# Fitting a nanobody to a tetratricopeptide repeat protein

The surface this nanobody covers is mostly helical, with aromatic rings set among small polar residues and a few charges. It belongs to our target, a tetratricopeptide repeat protein from Nitrososphaeria.

Target sequence: MGFFDKLKKSVEIKQAQIDSKKNQKVLEKIPKLQKQLEENPKNFDLVYQLYGCYVDLSDSEKKIECLKKMHALKPKDSFPLSQLASIYYSEIQDSEKGKFYQDKANKINSNKFL

Starting nanobody: QVQLQESGGGLVQAGGSLRLSCTYSGQIFFNELFGWFRQAPGKERETVATIYINGAVAQYADAVKGRFTISRDNAKDTVYLEMNSLKPEDTAVYYCASRRYSPSSTTWDNWGQGTQVTVSS

Backbone model:
Amino acid sequence: MGFFDKLKKSVEIKQAQIDSKKNQKVLEKIPKLQKQLEENPKNFDLVYQLYGCYVDLSDSEKKIECLKKMHALKPKDSFPLSQLASIYYSEIQDSEKGKFYQDKANKINSNKFL
Amino acid sequence: QVQLQESGGGLVQAGGSLRLSCTYSGQIFFNELFGWFRQAPGKERETVATIYINGAVAQYADAVKGRFTISRDNAKDTVYLEMNSLKPEDTAVYYCASRRYSPSSTTWDNWGQGTQVTVSS
Repeated sequence: MGFFDKLKKSVEIKQAQIDSKKNQKVLEKIPKLQKQLEENPKNFDLVYQLYGCYVDLSDSEKKIECLKKMHALKPKDSFPLSQLASIYYSEIQDSEKGKFYQDKANKINSNKFL
Repeated sequence: QVQLQESGGGLVQAGGSLRLSCTYSGQIFFNELFGWFRQAPGKERETVATIYINGAVAQYADAVKGRFTISRDNAKDTVYLEMNSLKPEDTAVYYCASRRYSPSSTTWDNWGQGTQVTVSS
């Protein structure tokens, strides 16, 4: 293993250690948020924080679950619908559901000022 | 902090077209929202169009629907406003802005310096 190969491997190991620490912190945060949600199941901010955790983990299924809950809690907020549309278009590649959620977001946005 | 720089303003005849660019840099989050705003002399600044970082369009003002298109190019870290069928009423300073989505606040914290658009008849 040459000098440049050893240097490249050292950089890759350091990046993996950083990613593992970030993921460990997120994985520790999720159970705390879930317990808080059991006590306050209609708290939008707690669901939003949990959504942020699943964004960090790149968990499409859990992101969708959180966004559907956020929409149910704040039906006049188009943010969850716009995010659902993007996930279905780009991550799931389901253009029918992508369009469905985008049309719902557009309808809400036509009725309010940002 | 997010830094924003507009370009592409100028003088154009009514019925003409213009594309504004907003290049952004700095720390960008998954919930970032970008917007184009405009302010005509003697008027309050108003929202023109908004878009999320992931490319989802959030809103168009009624006055610009069907004529203006907001878009984002991920490769160039740039938000565009394509303006067609321009009217003298579109004359204003156009500002690019950004904020993070928040369920409790719609305050826009980051602003460019603005670019003048003048539509003559």

Nothing here comes from experiment: the structures and the effects on binding are all computed predictions. Each mutant is built on the best design so far, called the baseline, and compared with it. Mutations are always in the binder, and numbering runs sequentially along each chain rather than following an antibody scheme.

## 1. N31P/A56S/S105D

Problem: Binder Asn31, in CDR1, hydrogen-bonds to target Tyr48 and touches Phe79. In CDR2, Ala56 rests on target Ser82, while CDR3's Ser105 has no steady partner. Does N31P/A56S/S105D outperform the baseline?

Solution: No, it is predicted to do far worse. No reliable binding pose emerges. Proline cannot supply asparagine's hydrogen bond, but any of the three mutations could be responsible.

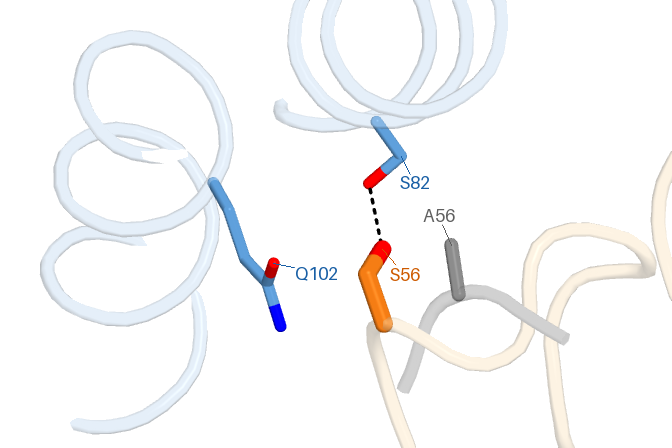
A56S near target Ser82 and Gln102, with the old side chain gray, the new one orange and target residues blue. Throughout, dashed lines are the polar contacts of just the one model drawn; a bond that most other predictions lack is treated as absent in the text.

## 2. Q59S/Y101W

Problem: CDR2's Gln59 lies against target Phe113 and Leu114. CDR3's Tyr101 nestles among target Tyr48, Asp77 and Phe79, with a hydrogen bond to Asp77 and a backbone one to Tyr48. How does Q59S/Y101W affect recognition?

Solution: Predicted recognition suffers badly. The binder finds no convincing placement, perhaps because two separate contact patches change at once.

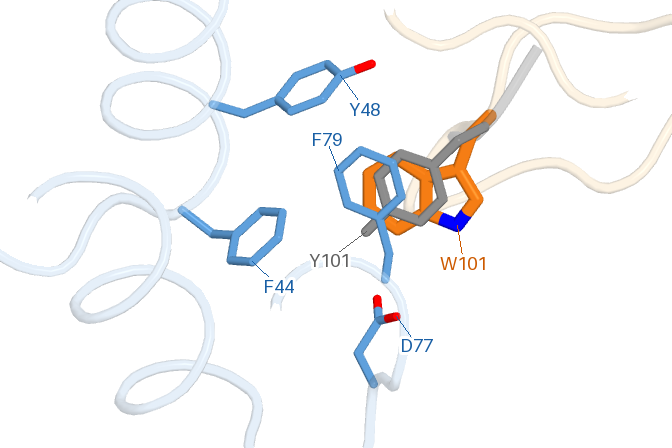
Y101W with target Phe44, Tyr48, Asp77 and Phe79.

## 3. F30M/Y101F

Problem: CDR1's Phe30 leans on target Tyr51 and Val55, and binder Tyr101 bonds to target Asp77. Is F30M/Y101F a help, a hindrance or neither?

Solution: A major hindrance in the prediction, leaving the pose uncertain. Phenylalanine lacks tyrosine's hydroxyl, though losing the ring at binder position 30 may also matter.

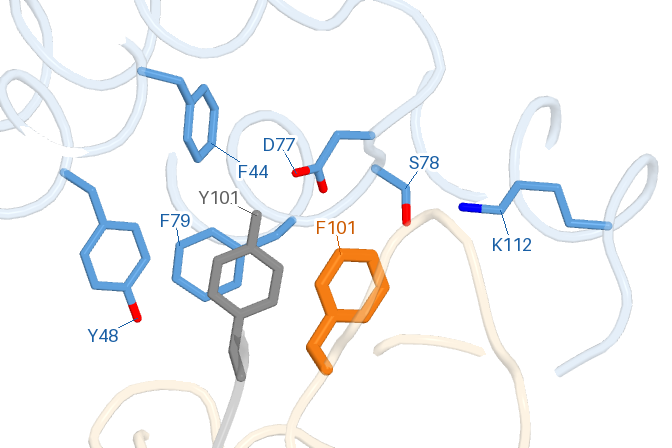
Y101F among target Tyr48, Asp77 and Phe79.

## 4. Y52W/A56I

Problem: CDR2's Tyr52 contacts target Phe79 and Ser82, and binder Ala56 shares that serine. Would Y52W/A56I be a gain or a loss?

Solution: A predicted gain, and the new baseline. Trp52 keeps both contacts and hydrogen-bonds to target Ser82, while Ile56 reaches target Tyr89. Binder Val57 also meets the serine, although Tyr101 loses its backbone bond. The larger pair probably fills the interface better.

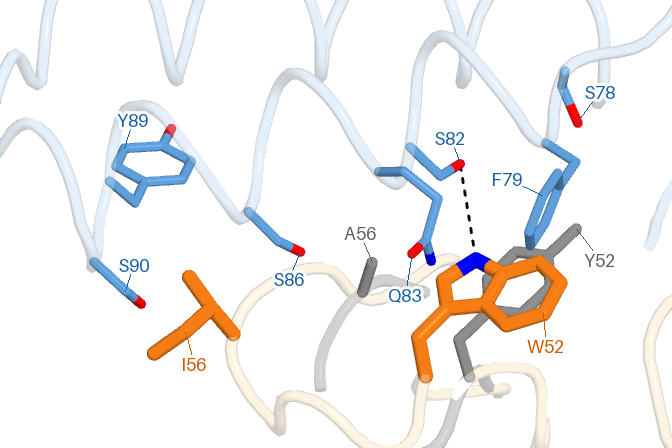
Y52W/A56I beside target Phe79, Ser82 and Tyr89.

## 5. W52Y/Y101W

Problem: Binder Trp52 engages target Phe79 and Ser82, and binder Tyr101 engages target Tyr48, Asp77 and Phe79. Would W52Y/Y101W mature affinity?

Solution: No, predicted affinity erodes. Tyr52 bonds to target Ser78 instead of Ser82. Trp101 adds target Phe44 and Met70 but lacks the Asp77 hydrogen bond, suggesting that broader contact does not repay the lost bonds.

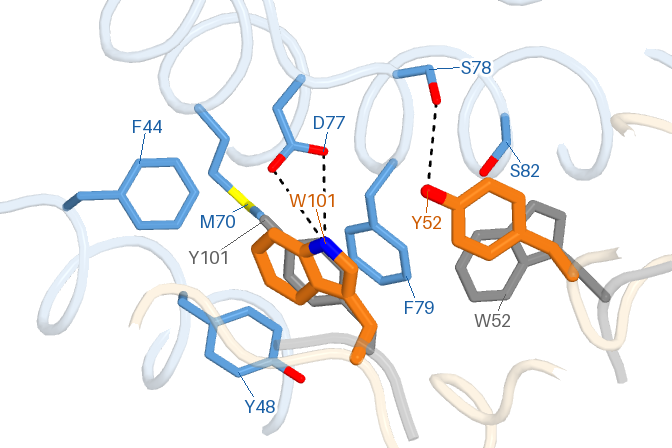
W52Y/Y101W with target Phe44, Met70, Asp77, Ser78 and Ser82.

## 6. V57D/Y101R

Problem: CDR2's Val57 touches target Ser82, and binder Tyr101 sits against target Tyr48, Asp77 and Phe79. Does V57D/Y101R beat the baseline?

Solution: No, it falls far short in the prediction, without a dependable pose. Both mutations introduce charges that may be costly to bury.

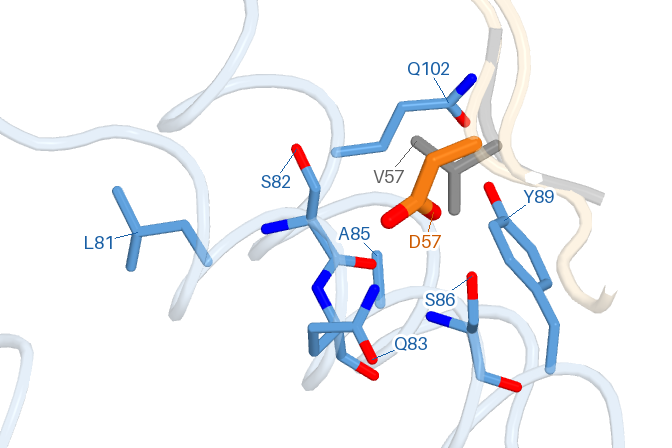
V57D laid onto the earlier design's pose, near target Ser82, Ala85 and Gln102.

## 7. F29R/A58Q/Y101W

Problem: CDR1's Phe29 has no steady contact, CDR2's Ala58 grazes target Asn106, and binder Tyr101 bonds to target Asp77. What does F29R/A58Q/Y101W do to recognition?

Solution: Modelled recognition improves, and all three mutations enter the baseline. Arg29 forms a salt bridge with target Asp56, and Gln58 makes a backbone hydrogen bond with target Asn109. Trp101 adds target Phe44 but drops the Asp77 bond. The charge pairing plausibly helps, though its share cannot be separated.

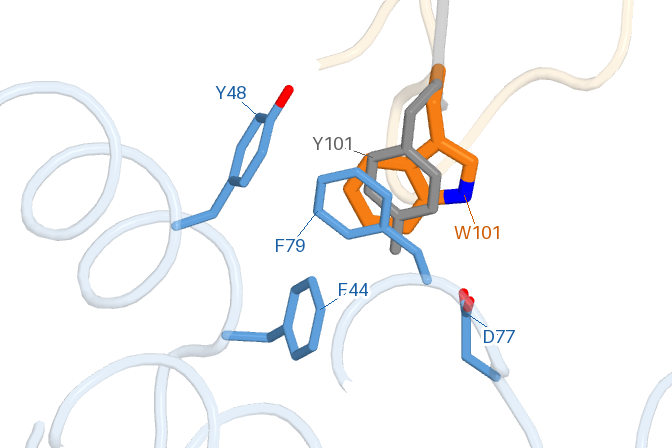
Y101W against target Phe44, Tyr48, Asp77 and Phe79.

## 8. Q59V/P103S

Problem: Binder Gln59 now only brushes target Asn109 and Leu114, while CDR3's Pro103 rests on target Phe44. What is the verdict on Q59V/P103S: help or hindrance?

Solution: Neither, really; predicted binding is about the same, so the baseline stays. Val59 meets target Phe113, Ser103 keeps target Phe44, and binder Trp101 gains a bond to target Asp77. Both positions seem to allow some variation.

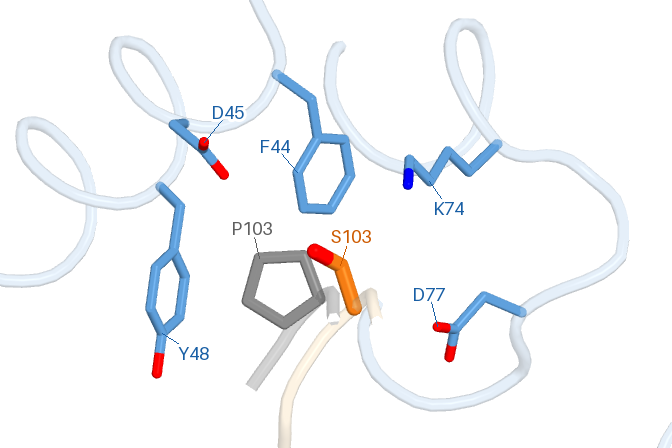
P103S near target Phe44, Tyr48 and Lys74.

## 9. I56G/Q58T

Problem: Binder Ile56 spans target Ser82, Ser86 and Tyr89, and binder Gln58 has its backbone bond with target Asn109. Is I56G/Q58T a gain or a loss?

Solution: A large computed loss. Thr58 keeps that bond and CDR2 gains others, but Gly56 hardly reaches the target and binder Trp52 loses its hydrogen bond. Extra backbone bonds apparently cannot replace side-chain packing here.

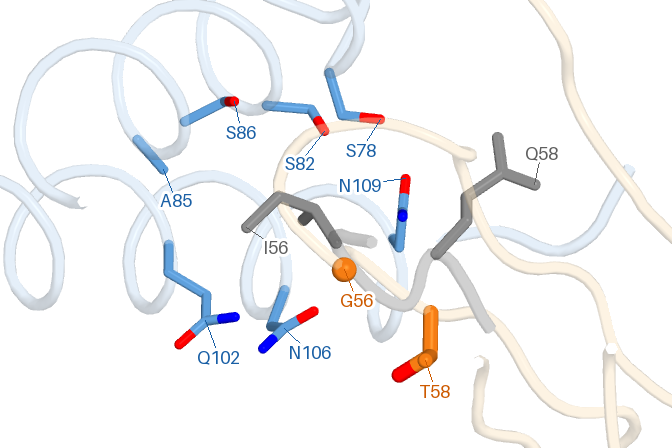
I56G/Q58T with target Ser82, Ser86, Asn106 and Asn109.

## 10. W101Y

Problem: Binder Trp101 covers target Phe44, Tyr48, Asp77 and Phe79. Does W101Y count as affinity maturation?

Solution: Yes, predicted affinity rises sharply, making this the baseline. Tyr101 gives up target Phe44 but restores the hydrogen bond to Asp77 and the backbone bond to Tyr48. Well-placed polar groups seem to outweigh ring size, and mutant 7 probably improved despite its tryptophan.

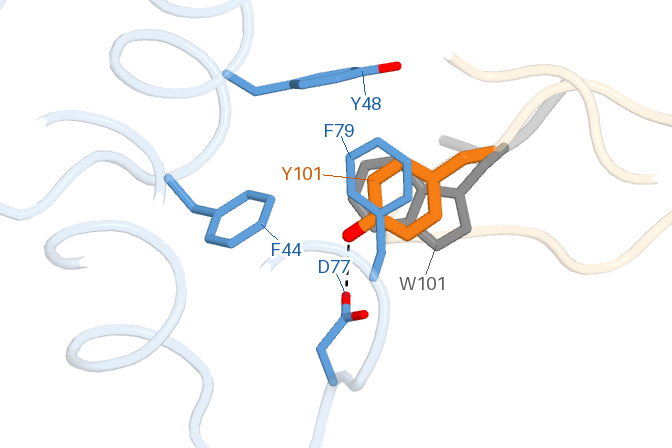
W101Y among target Phe44, Tyr48, Asp77 and Phe79.

## 11. F30V/N54F/Y101L

Problem: Binder Phe30 now covers target Tyr48, Tyr51, Gly52, Val55 and Phe79. CDR2's Asn54 touches target Ser86, and binder Tyr101 bonds to target Tyr48 and Asp77. Does F30V/N54F/Y101L outperform the baseline?

Solution: No, it is expected to perform far worse, and no trustworthy pose appears. Removing two interface rings is a likely cause, though the added phenylalanine might also crowd the target.

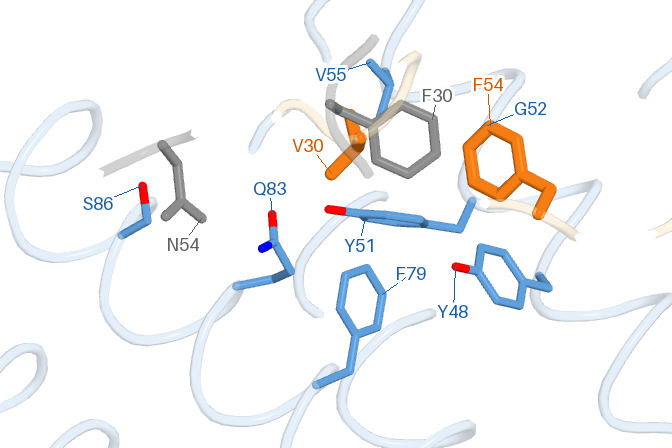
F30V/N54F beside target Tyr51, Val55, Phe79 and Ser86.

## 12. I56S

Problem: Binder Ile56 lies along a target helix at Ser82, Ser86 and Tyr89. How does recognition respond to I56S?

Solution: It suffers greatly in the model. Ser56 hydrogen-bonds to target Gln102, but binder Trp52 loses its hold on target Ser82. This single mutation suggests that isoleucine's nonpolar bulk both covers the helix and steadies the tryptophan.

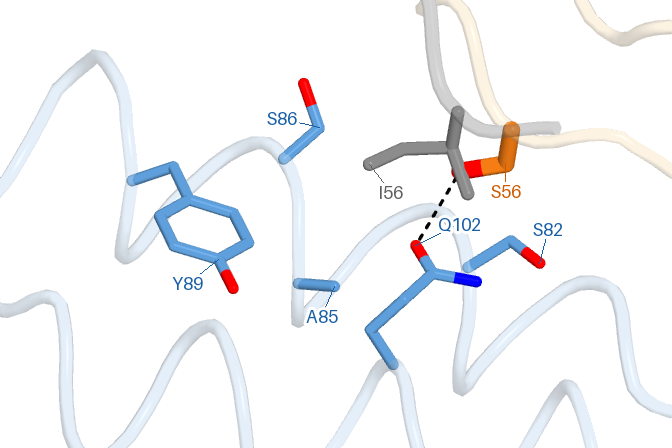
I56S with target Ser82, Ser86, Tyr89 and Gln102.

## 13. W52H

Problem: Binder Trp52 presses against target Phe79 and Ser82, hydrogen-bonding to the latter. Does W52H help, hinder or do neither?

Solution: It strongly hinders predicted binding. His52 keeps only target Phe79, and binder Phe30 and Ile56 lose some packing too. The smaller ring probably cannot bridge both target residues.

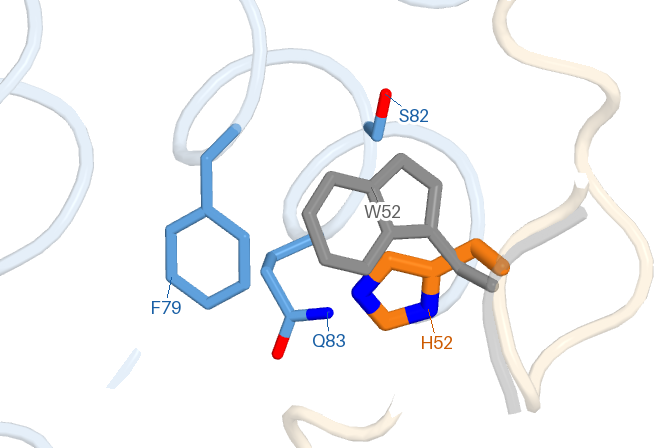
W52H near target Phe79, Ser82 and Gln83.

## 14. N54G

Problem: Binder Asn54 rests on target Ser86. Would N54G bring a gain or a loss?

Solution: A predicted loss. Gly54 only skims that serine, and although new contacts form elsewhere, binder Trp52 and Gln58 lose their hydrogen bonds. Glycine's flexibility may let CDR2 settle differently.

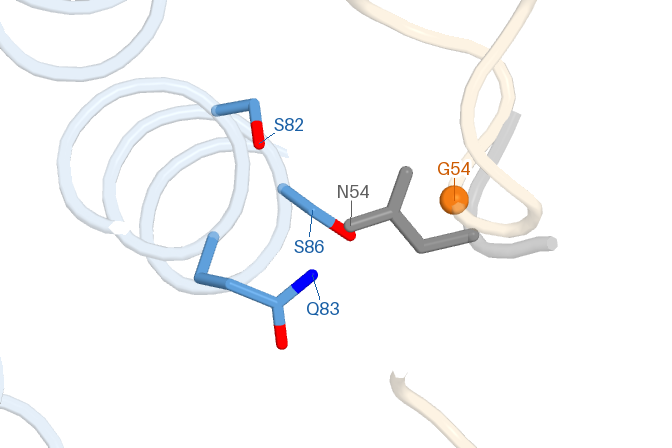
N54G beside target Ser82, Gln83 and Ser86.

## 15. Y101I/P103F

Problem: Binder Tyr101 holds target Tyr48, Asp77 and Phe79, while binder Pro103 touches target Phe44. Is Y101I/P103F an affinity-maturing change?

Solution: No, computed affinity drops steeply, with no credible pose. Isoleucine has neither ring nor hydroxyl, and replacing proline may also reshape CDR3.

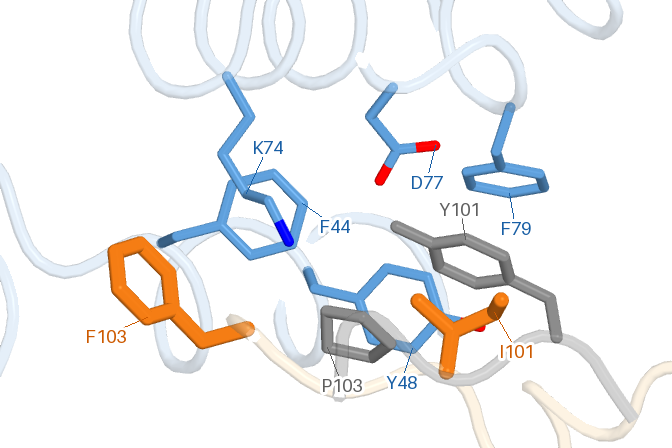
Y101I/P103F with target Phe44, Tyr48, Asp77 and Phe79.

## 16. F30I/I56N/Q59K

Problem: Binder Phe30 covers the patch around target Tyr51, binder Ile56 reaches target Tyr89, and binder Gln59 touches target Phe113. Does F30I/I56N/Q59K surpass the baseline?

Solution: No, it is predicted to trail far behind. The pose shifts: Ile30 retains only target Val55, Asn56 makes glancing contacts, Lys59 moves to target Asn109, and binder Arg29 loses its salt bridge. Reduced nonpolar packing in two loops likely contributes.

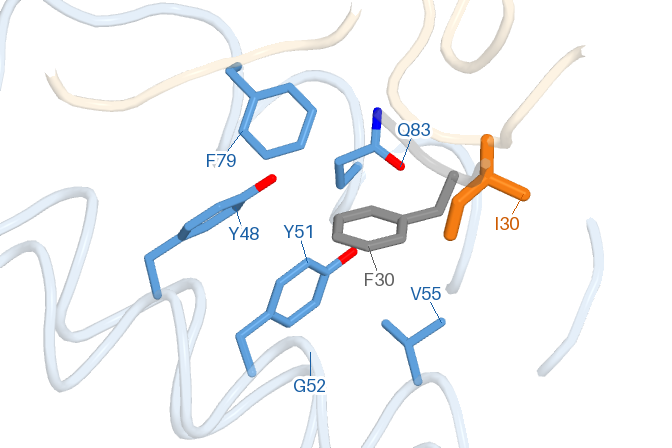
F30I among target Tyr48, Tyr51, Val55 and Phe79.

## 17. R29W/W52H

Problem: Binder Arg29 pairs with target Asp56, and binder Trp52 bridges target Phe79 and Ser82. What is the effect of R29W/W52H on recognition?

Solution: Predicted recognition suffers severely. In a shifted pose, Trp29 has no steady partner, His52 bonds to target Tyr48, and binder Phe30 loses much of its packing. W52H is damaging alone, so the salt bridge's value remains uncertain.

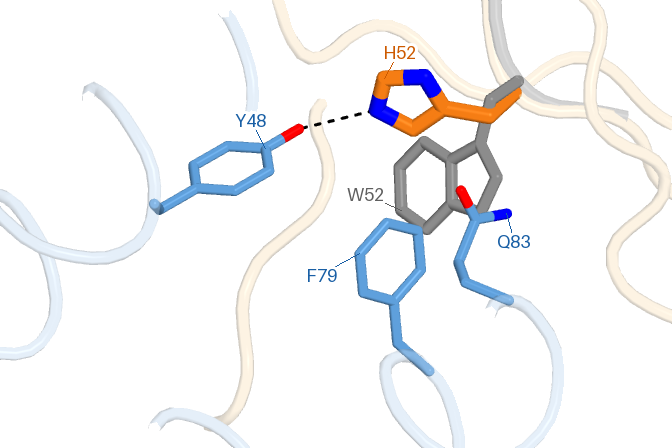
W52H near target Tyr48, Phe79 and Gln83, with the old binder laid onto the new pose.

## 18. F30W/N31V/V57L

Problem: Binder Phe30 sits over target Gly52 and its neighbours, binder Asn31 bonds to target Tyr48, and binder Val57 grazes target Asn106. Is F30W/N31V/V57L a help or a hindrance?

Solution: A large hindrance, as modelled. The binder shifts, with Trp30 missing target Val55 and Phe79 and Val31 making no steady contact. Leu57 meets target Asn109, but binder Trp52 leaves its usual partners. The altered CDR1 may no longer fit the aromatic patch.

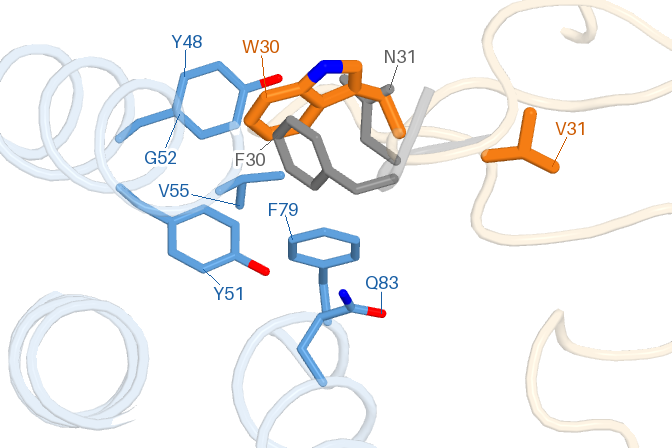
F30W/N31V with target Tyr48, Tyr51, Gly52, Val55 and Phe79.

## 19. Y101R

Problem: Binder Tyr101 lies against target Tyr48 and Phe79 and bonds to Asp77. Would Y101R be a gain or a loss?

Solution: A heavy predicted loss, with no reliable pose. Arginine could in principle pair with aspartate, but it apparently cannot replace a ring that also fits the neighbouring aromatics.

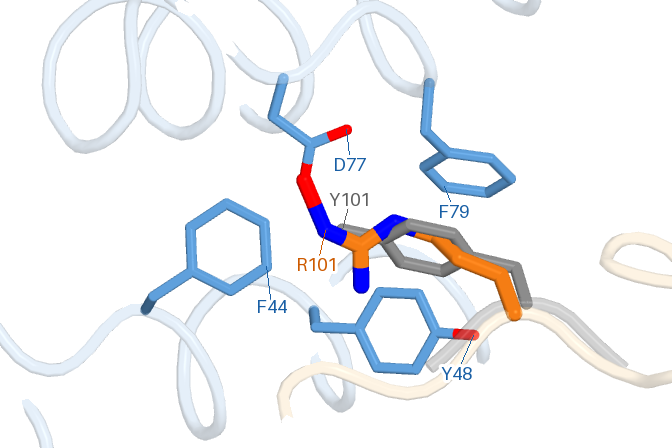
Y101R beside target Phe44, Tyr48, Asp77 and Phe79.

## What this target wants

The best design is mutant 10, which carries F29R/Y52W/A56I/A58Q. It is predicted to bind far better than the start, with a confidently modelled interface.

Final sequence: QVQLQESGGGLVQAGGSLRLSCTYSGQIRFNELFGWFRQAPGKERETVATIWINGIVQQYADAVKGRFTISRDNAKDTVYLEMNSLKPEDTAVYYCASRRYSPSSTTWDNWGQGTQVTVSS

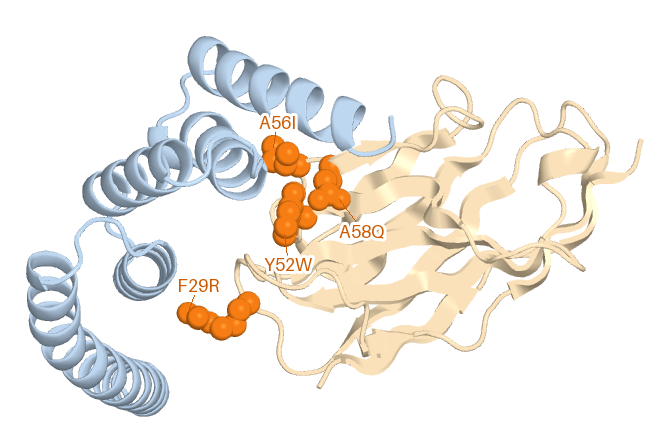
The final complex, with the target pale blue, the binder pale orange and side chains that differ from the start as orange spheres.

The predictions favor tyrosine at binder position 101, where it packs against target Tyr48 and Phe79 and hydrogen-bonds to Asp77. In CDR2 they favor the large ring of Trp52 across target Phe79 and Ser82, nonpolar Ile56 reaching target Tyr89, and Asn54 over glycine. Single mutations support each of these choices.

Other preferences rest on combined mutations. Binder Phe30 and Asn31 appear to suit the target's aromatic patch. Binder Arg29 and Gln58 help as a pair, with a salt bridge to target Asp56 and a backbone bond to target Asn109. Binder positions 59 and 103 tolerate at least valine and serine together.

The predictions argue against shrinking binder residues 52, 54 or 56, and against trading Tyr101 for a larger ring or a positive charge. They favor aromatic and nonpolar side chains that fit these helices closely while keeping the hydrogen bonds to target Tyr48, Asp77 and Ser82.